# Mutating an antibody against an Acholeplasmataceae cupin

Target, a cupin from an Acholeplasmataceae bacterium: MIENIYQDIKHLVEEEVVDEIFSSEIVKISRISSTNQTTDWFDEKWKEVAILLEGEAIIEFLDRKVEMIKGDIIKIKPHEVHRVINTSPKGLWLAIYFKDK

Starting antibody Fv: VH: DVQLQESGPSLVKPSQTLSLTCSVTGDSKAGLRVSWIRKFPGNRLEYMGYVLINGKTNYNPSLKSRISITRDTSKNQYYLDLNSVTTEDTATYYCANNGGEYWGQGTLVTVSA VL: DIVLTQSPATLSVTPGNSVSLSCRASQSIRQYLHWYQQKSHESPRLLIKYANQRASGIPSRFRGRGRGTRFRLSINSVETEDFGMYFCQQDRELPETFGGGTKLEIK

A model of the two together, with the target as the first chain:
Amino acid sequence: MIENIYQDIKHLVEEEVVDEIFSSEIVKISRISSTNQTTDWFDEKWKEVAILLEGEAIIEFLDRKVEMIKGDIIKIKPHEVHRVINTSPKGLWLAIYFKDK
Amino acid sequence: DVQLQESGPSLVKPSQTLSLTCSVTGDSKAGLRVSWIRKFPGNRLEYMGYVLINGKTNYNPSLKSRISITRDTSKNQYYLDLNSVTTEDTATYYCANNGGEYWGQGTLVTVSA
Amino acid sequence: DIVLTQSPATLSVTPGNSVSLSCRASQSIRQYLHWYQQKSHESPRLLIKYANQRASGIPSRFRGRGRGTRFRLSINSVETEDFGMYFCQQDRELPETFGGGTKLEIK
């Protein structure tokens, strides 16, 4: 179980590592660690608030891109199709997913 | 696996409309954004524009008055119409998905009287 | 429009040797620079995205670097299948633009 978000971080070359911090019927919280790679496209049914704790990234939506640095926060609507272009050697995210009313 | 394939006429007369189809198969996410690119004789590539799965478009300003890119999601097909062509529109036309992850094989279109 | 200038126009190399191809942008495009390979009679193939990320299935001998206005594509130990055209492309600003290409040919 994760008790410090900056401890015991694992990195994989080909994909993000998702570690569950908390999960319930209405809220999920994950730590996500990355390397310099681009994810597949996401189409998530839950609303998301993601915080970039370390590194740099670009969130690519269908027709716009949002550049992010350490400390930046992004809010993603349900079914807002996106992918993550991780642009630093290592990255760390806190992701909070919750049901929209 | 994702595949894109261009189809349409190989010869078009000046002043007519060039109409091409891009058929996309494979992953359900393959058609999120489909772009048209052309390669002129002499290896110059030109980005023409894109259409999103939701129908929103963006066109190269140099073509804006002549270009239309549309789609039919039920057929997973994406269409290029280029009006009022001249011999300068002779090129190999490609469709590509999601920023160039996959490209079709290309189709040569010659504009000649 | 952002102009991408590739050099050299032609690069002759003996297989097994290494090469470096250059792409220069007329203004900063940060890391929004992508590299494509196009062999004879084939479609363009994405090699490198965002300056230094190899696309899926691309051999590790292909490496990209750069940020801002100056970018390079390195090919270590060139193989016979690597000969062909190489294009850089930017999507920092619309319209997206391509460089004029570098032809990699056997020496």

The site spans strands carrying Ile58, Glu60, Lys65, Glu67, Arg83 and Ile85, and loops carrying Asn36 to Thr38, Trp41, Leu62 and Asp63. Antibody residues are prefixed H: (heavy) or L: (light), and target residues have no prefix. Numbering is sequential along each chain.

All structures and binding effects here are computed, not measured. Each design is compared with its parent, the best design so far.

## H:asparagine 54 to aspartate, L:arginine 30 to tyrosine

Problem: H:Asn54 (CDR-H2) has no steady contact, while L:Arg30 (CDR-L1) salt-bridges Glu67. How does this pair fare?

Solution: It is computed to be favorable and becomes the parent. L:Tyr30 hydrogen-bonds to Glu56 and Thr87 and packs against Ile58 and Glu67. H:Asp54 makes no steady contact, so the tyrosine is the likelier contributor, though neither is tested alone here.

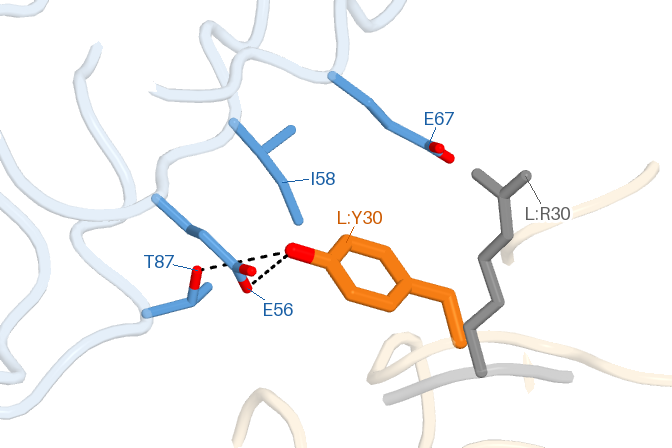
L:arginine 30 to tyrosine near Glu56, Ile58, Glu67 and Thr87, with the old side chain gray, the new orange and target residues blue. Dashes in these pictures mark polar contacts in a single prediction; the discussion ignores those that don't recur across predictions.

## L:glutamine 53 to glutamate

Problem: L:Gln53 (CDR-L2) hydrogen-bonds to Asn36, Thr38 and the Asn86 backbone. What does an acid do here?

Solution: The mutation is computed to be unfavorable. L:Glu53 keeps the bonds to Thr38 but loses the others, probably because a carboxylate cannot donate hydrogen bonds as an amide does.

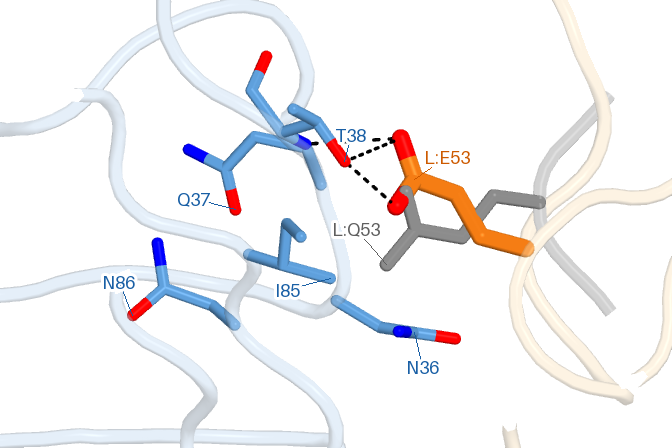
L:glutamine 53 to glutamate near Asn36, Thr38 and Asn86.

## H:arginine 33 to phenylalanine, L:tyrosine 50 to phenylalanine

Problem: H:Arg33 (CDR-H1) salt-bridges Glu60 and bonds to the Leu62 backbone. L:Tyr50 (CDR-L2) hydrogen-bonds to Glu60 and rests on Ile85. How do two phenylalanines compare?

Solution: They are computed to be strongly unfavorable, with no reliable binding arrangement. Removing both polar partners of Glu60 may be responsible.

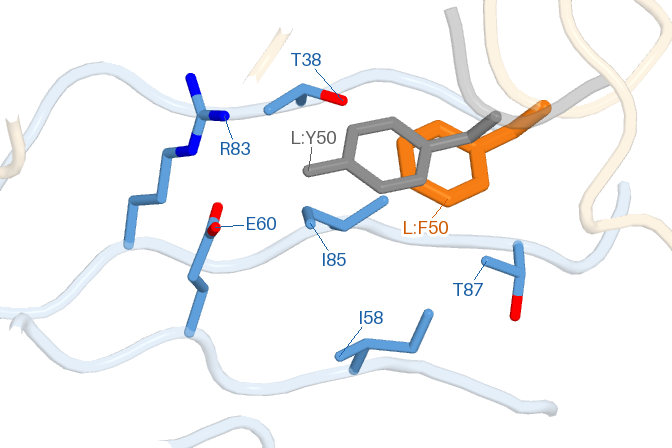
L:tyrosine 50 to phenylalanine near Glu60 and Ile85.

## H:leucine 52 to phenylalanine, L:tyrosine 30 to leucine

Problem: H:Leu52 (CDR-H2) lies against Leu62 and Asp63, and L:Tyr30 reaches Glu56, Ile58, Glu67 and Thr87. What follows from these swaps?

Solution: The pair is computed to be strongly unfavorable. H:Phe52 keeps its partners, but H:Leu32 and H:Arg33 lose Leu62, perhaps through crowding. L:Leu30 only grazes Glu67. Either mutation could be costly.

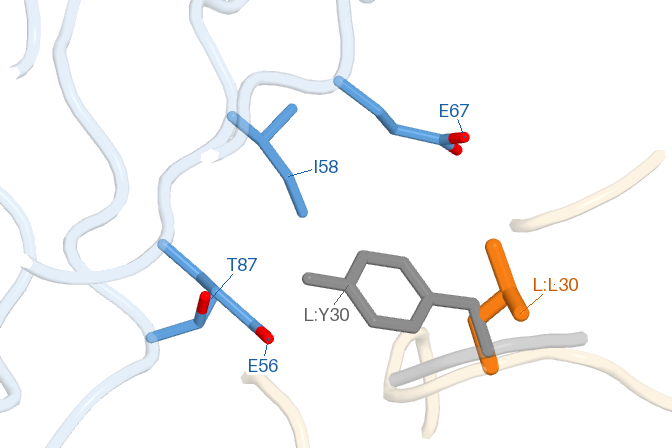
L:tyrosine 30 to leucine near Glu56, Ile58, Glu67 and Thr87.

## H:leucine 32 to phenylalanine, L:tyrosine 50 to arginine

Problem: H:Leu32 (CDR-H1) nestles against Trp41, Leu62 and Val81, while L:Tyr50 touches Glu60 and Ile85. What happens with a ring and a cation?

Solution: The design is computed to be strongly unfavorable and finds no convincing placement. Arginine may suit the greasy Ile85 poorly, but the two effects cannot be separated.

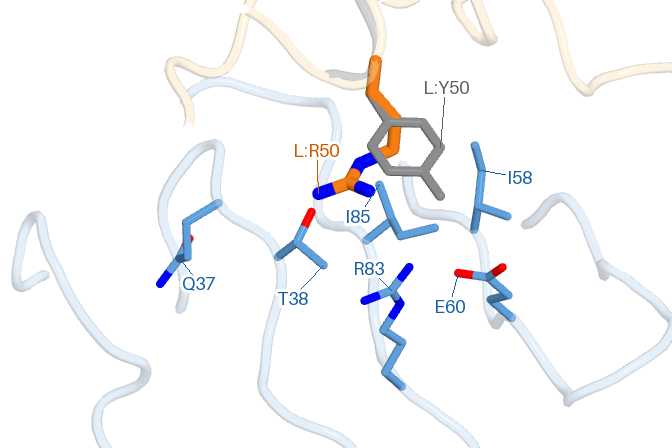
L:tyrosine 50 to arginine, laid onto the parent's pose near Glu60, Arg83 and Ile85.

## L:tyrosine 32 to phenylalanine, L:aspartate 91 to glutamate

Problem: L:Tyr32 (CDR-L1) covers Ile58 and Lys65 and hydrogen-bonds to Glu67. L:Asp91 (CDR-L3) salt-bridges Lys65. What do these conservative mutations do?

Solution: Together they are computed to be strongly unfavorable. L:Phe32 loses Glu67. The longer L:Glu91 keeps the salt bridge but drops a backbone bond to Lys65 and approaches Glu60, suggesting charge repulsion.

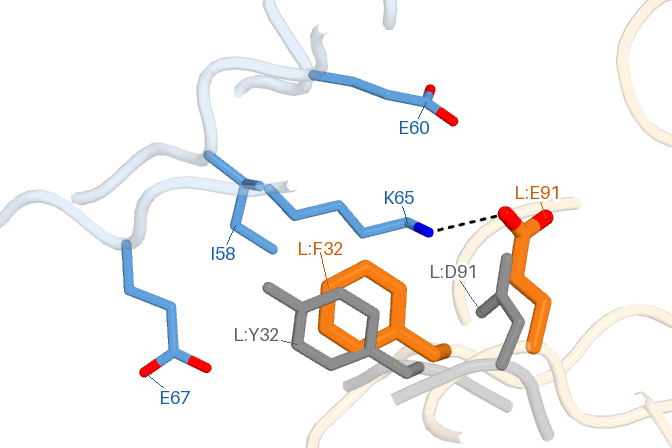
L:tyrosine 32 to phenylalanine and L:aspartate 91 to glutamate near Glu60, Lys65 and Glu67.

## H:leucine 32 to tyrosine, L:glutamine 31 to lysine

Problem: H:Leu32 touches Trp41, Leu62 and Val81, and L:Gln31 (CDR-L1) rests on Thr87. How do larger side chains fare?

Solution: This design is computed to be favorable, and both mutations carry forward. H:Tyr32 meets the same hydrophobic patch, perhaps covering it better, and L:Lys31 adds a hydrogen bond to the Thr87 backbone. Either could explain the gain.

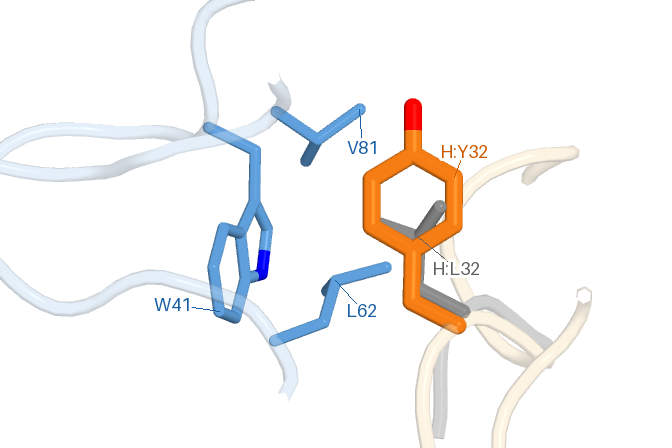
H:leucine 32 to tyrosine near Trp41, Leu62 and Val81.

## H:asparagine 98 to glutamate, L:tyrosine 50 to glutamate

Problem: H:Asn98 (CDR-H3) touches Trp41 and bonds through its backbone to Arg83. L:Tyr50 now lies on Ile58 and Ile85. What do two acids bring?

Solution: They are computed to be strongly unfavorable, leaving the complex's arrangement uncertain. Placing charges against hydrophobic residues is a plausible cause.

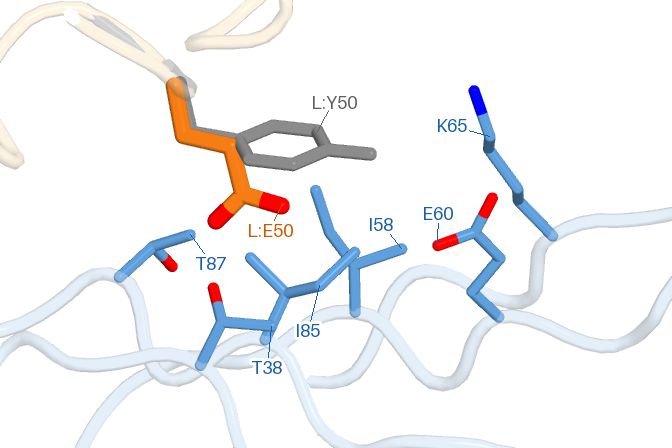
L:tyrosine 50 to glutamate, laid onto the parent's pose near Ile58, Glu60 and Ile85.

## H:tyrosine 32 to arginine

Problem: H:Tyr32 sits against Trp41, Leu62 and Val81. How does arginine compare?

Solution: Arginine is computed to be unfavorable. It gains a salt bridge to Asp43 but leaves Trp41, and H:Arg33 loses its bridge to Glu60. The new ion pair apparently cannot repay those losses.

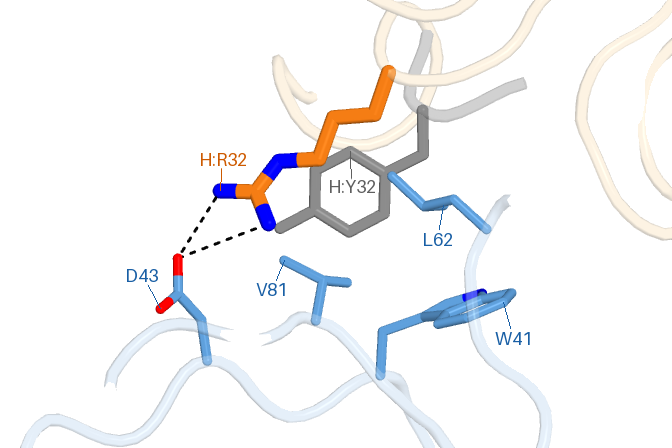
H:tyrosine 32 to arginine near Trp41, Asp43, Leu62 and Val81.

## L:tyrosine 30 to serine

Problem: L:Tyr30 hydrogen-bonds to Glu56 and Thr87 and leans on Ile58 and Glu67. What does a smaller hydroxyl side chain do?

Solution: The mutation is computed to be unfavorable. L:Ser30 merely brushes Glu67, suggesting that the ring supplies both packing and the reach the hydroxyl needs.

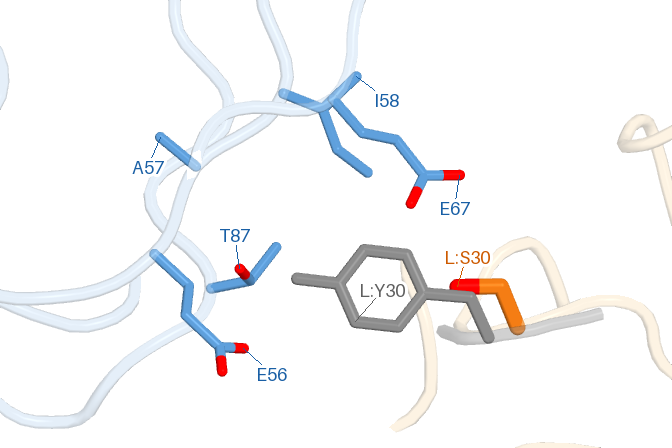
L:tyrosine 30 to serine near Glu56, Ile58, Glu67 and Thr87.

## L:tyrosine 30 to glycine, L:lysine 31 to serine

Problem: Both old residues hydrogen-bond to Thr87, and L:Tyr30 also engages Glu56, Ile58 and Glu67. What comes of trimming them?

Solution: Trimming is computed to be unfavorable. L:Gly30 has no lasting contact and L:Ser31 only skims Ile58 and Thr87, so both seem too short.

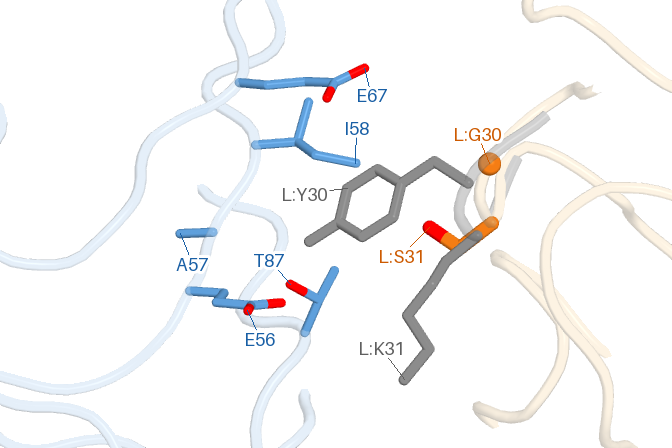
L:tyrosine 30 to glycine and L:lysine 31 to serine near Glu56, Ile58 and Thr87.

## L:tyrosine 30 to arginine, L:asparagine 52 to serine

Problem: L:Tyr30 bonds to Glu56 and Thr87, and L:Asn52 (CDR-L2) to Asn36. How does the original arginine fare alongside a serine?

Solution: The combination is computed to be unfavorable. L:Ser52 keeps the Asn36 bond. L:Arg30 salt-bridges Glu67, but L:Arg92 loses its own bridge there, so the tyrosine's contacts seem traded for little.

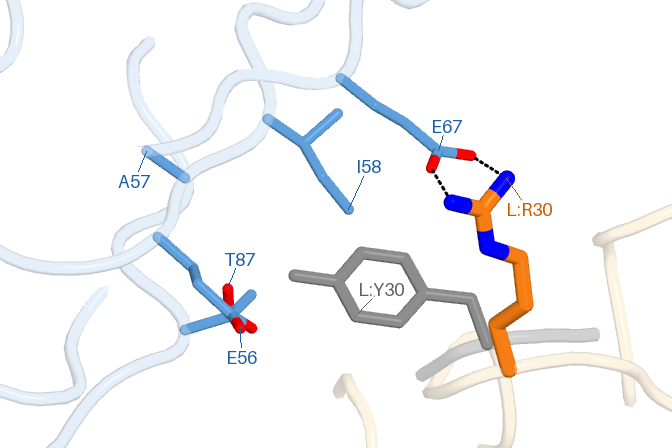
L:tyrosine 30 to arginine near Glu56, Glu67 and Thr87.

## H:leucine 52 to histidine, L:tyrosine 32 to serine

Problem: H:Leu52 contacts Leu62 and Asp63, while L:Tyr32 spans Ile58, Lys65 and Glu67. What is the effect of these polar replacements?

Solution: Their effect is computed to be unfavorable. H:His52 keeps only Leu62, and L:Ser32 hardly reaches Ile58 and Lys65. The contacts do not reveal which loss matters.

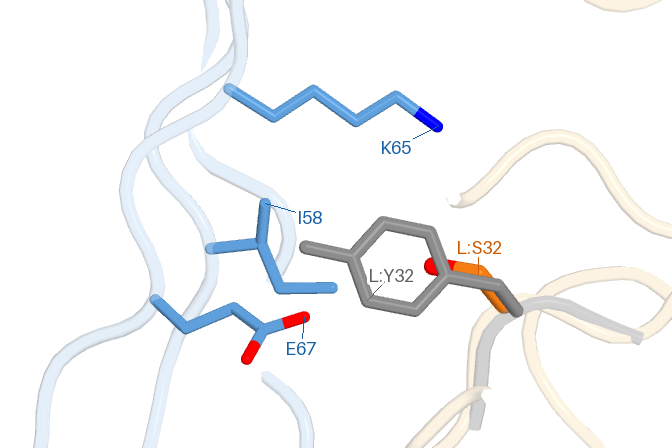
L:tyrosine 32 to serine near Ile58, Lys65 and Glu67.

## L:tyrosine 32 to alanine

Problem: L:Tyr32 packs against Ile58, Lys65 and Glu67 and hydrogen-bonds to the last. What happens with just a methyl group?

Solution: Alanine is computed to be about neutral, and the parent stays. L:Ala32 has no steady contact, but L:Tyr30 gains packing on Thr87 and L:Tyr50 bonds to Lys65, possibly compensating. A well-connected residue can still be dispensable.

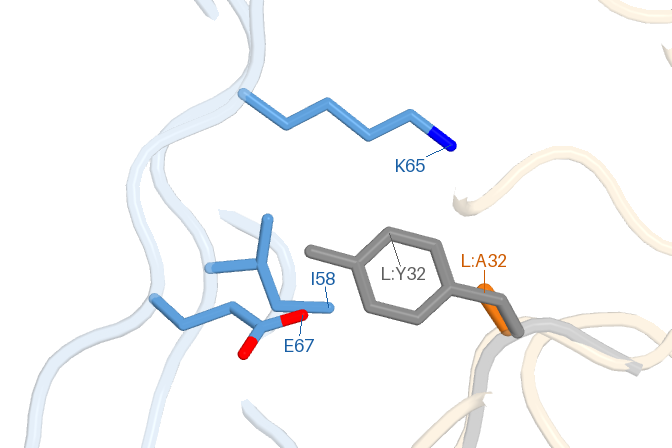
L:tyrosine 32 to alanine near Ile58, Lys65 and Glu67.

## H:arginine 33 to proline, H:isoleucine 53 to tyrosine

Problem: H:Arg33 engages Glu60 and the Leu62 backbone, while H:Ile53 (CDR-H2) grazes Leu62. How does this pair compare?

Solution: It is computed to be strongly unfavorable, with no dependable docking. Proline cannot make arginine's bonds and may distort the loop, though the tyrosine could also contribute.

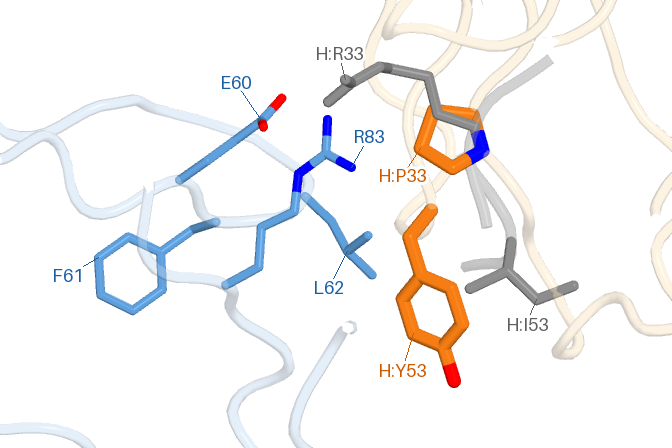
H:arginine 33 to proline and H:isoleucine 53 to tyrosine near Glu60 and Leu62.

## H:leucine 52 to arginine, L:tyrosine 32 to phenylalanine

Problem: H:Leu52 meets Leu62 and Asp63, and L:Tyr32 meets Ile58, Lys65 and Glu67. What follows from adding a charge and removing a hydroxyl?

Solution: The design is computed to be strongly unfavorable. Both residues keep their packing, but H:Arg52 forms no salt bridge with Asp63 and L:Phe32 loses the Glu67 hydrogen bond. Since alanine also lacks that bond, arginine is the likelier cause, though the contacts hardly explain so large a drop.

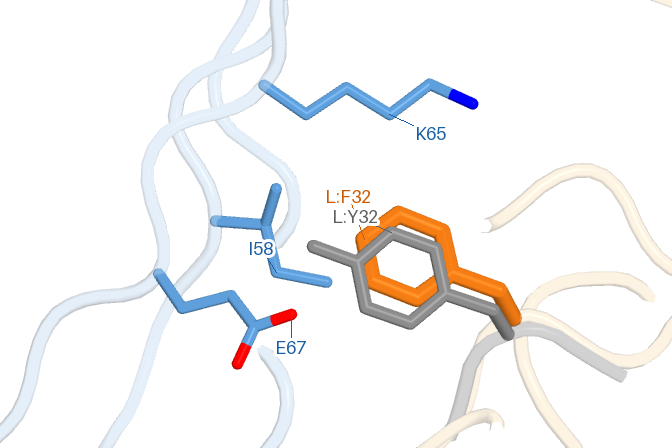
L:tyrosine 32 to phenylalanine near Ile58, Lys65 and Glu67.

## H:leucine 52 to isoleucine

Problem: H:Leu52 packs against Leu62 and Asp63. What does its isomer do?

Solution: Isoleucine is computed to be favorable and joins the parent. It keeps both contacts, and H:Tyr50 now also touches Asp63. Branching nearer the backbone may give a snugger fit.

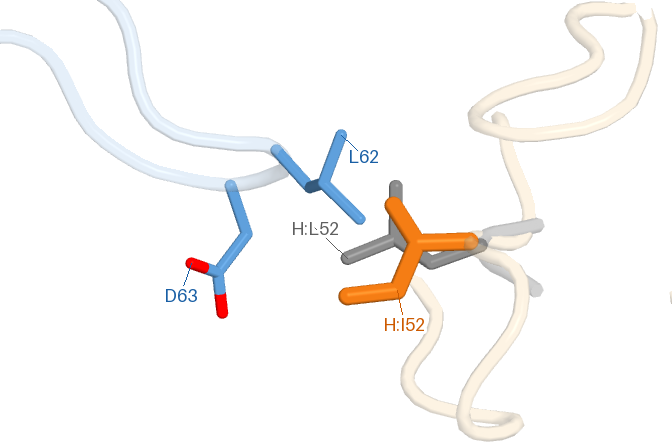
H:leucine 52 to isoleucine near Leu62 and Asp63.

## L:lysine 31 to tyrosine, L:glutamine 53 to tryptophan

Problem: L:Lys31 bonds to the Thr87 backbone, and L:Gln53 to Asn36, Thr38 and Asn86. How do aromatic rings fare here?

Solution: They are computed to be strongly unfavorable. L:Tyr31 shifts to Ile58, L:Trp53 makes only glancing contacts, and L:Tyr30 loses its Glu56 bond. Bulk seems a poor substitute for these hydrogen bonds.

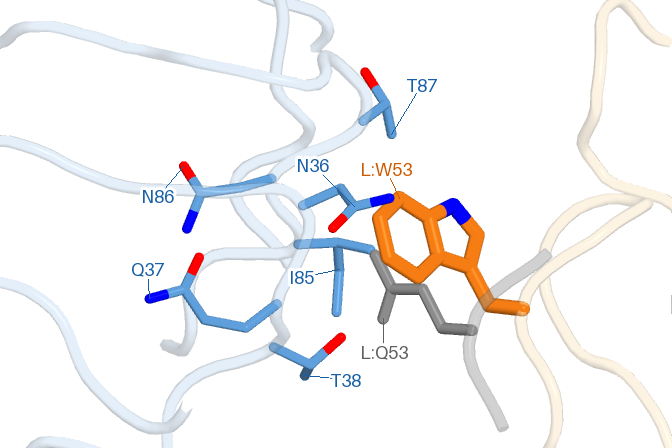
L:glutamine 53 to tryptophan near Asn36, Gln37, Thr38 and Asn86.

## The resulting antibody

The best design carries H:Tyr32, H:Ile52, H:Asp54, L:Tyr30 and L:Lys31. It is computed to be far more favorable than the start, with a confidently predicted interface.

Its sequence: VH: DVQLQESGPSLVKPSQTLSLTCSVTGDSKAGYRVSWIRKFPGNRLEYMGYVIIDGKTNYNPSLKSRISITRDTSKNQYYLDLNSVTTEDTATYYCANNGGEYWGQGTLVTVSA VL: DIVLTQSPATLSVTPGNSVSLSCRASQSIYKYLHWYQQKSHESPRLLIKYANQRASGIPSRFRGRGRGTRFRLSINSVETEDFGMYFCQQDRELPETFGGGTKLEIK

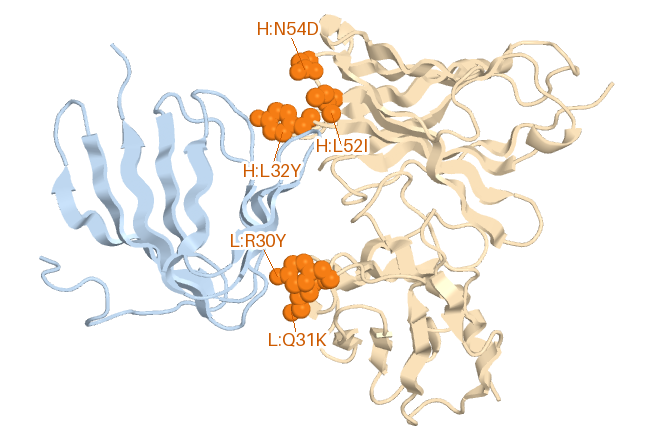
The final complex, with the target pale blue, the antibody pale orange and side chains that differ from the start as orange spheres.

## What this target wants

On the heavy chain, the predictions favor tyrosine at H:32 against Trp41, Leu62 and Val81, and compact, hydrophobic isoleucine at H:52 beside Leu62. They also favor keeping H:Arg33 opposite Glu60, although its replacements come only in pairs.

On the light chain, they favor tyrosine at L:30 to reach Glu56, Ile58 and Thr87, and an amide at L:53 for Asn36, Thr38 and Asn86. Paired mutations more tentatively support L:Lys31 at Thr87, L:Tyr50 over Ile58 and Ile85, and the short L:Asp91 at Lys65. L:32 tolerates alanine.

The predictions argue against shortening L:30, putting an acid at L:53 or arginine at H:32, and, less certainly, placing charges at L:50 or rings and charges at H:52. Here, a salt bridge gained at the cost of packing and existing polar contacts is predicted to be a poor trade.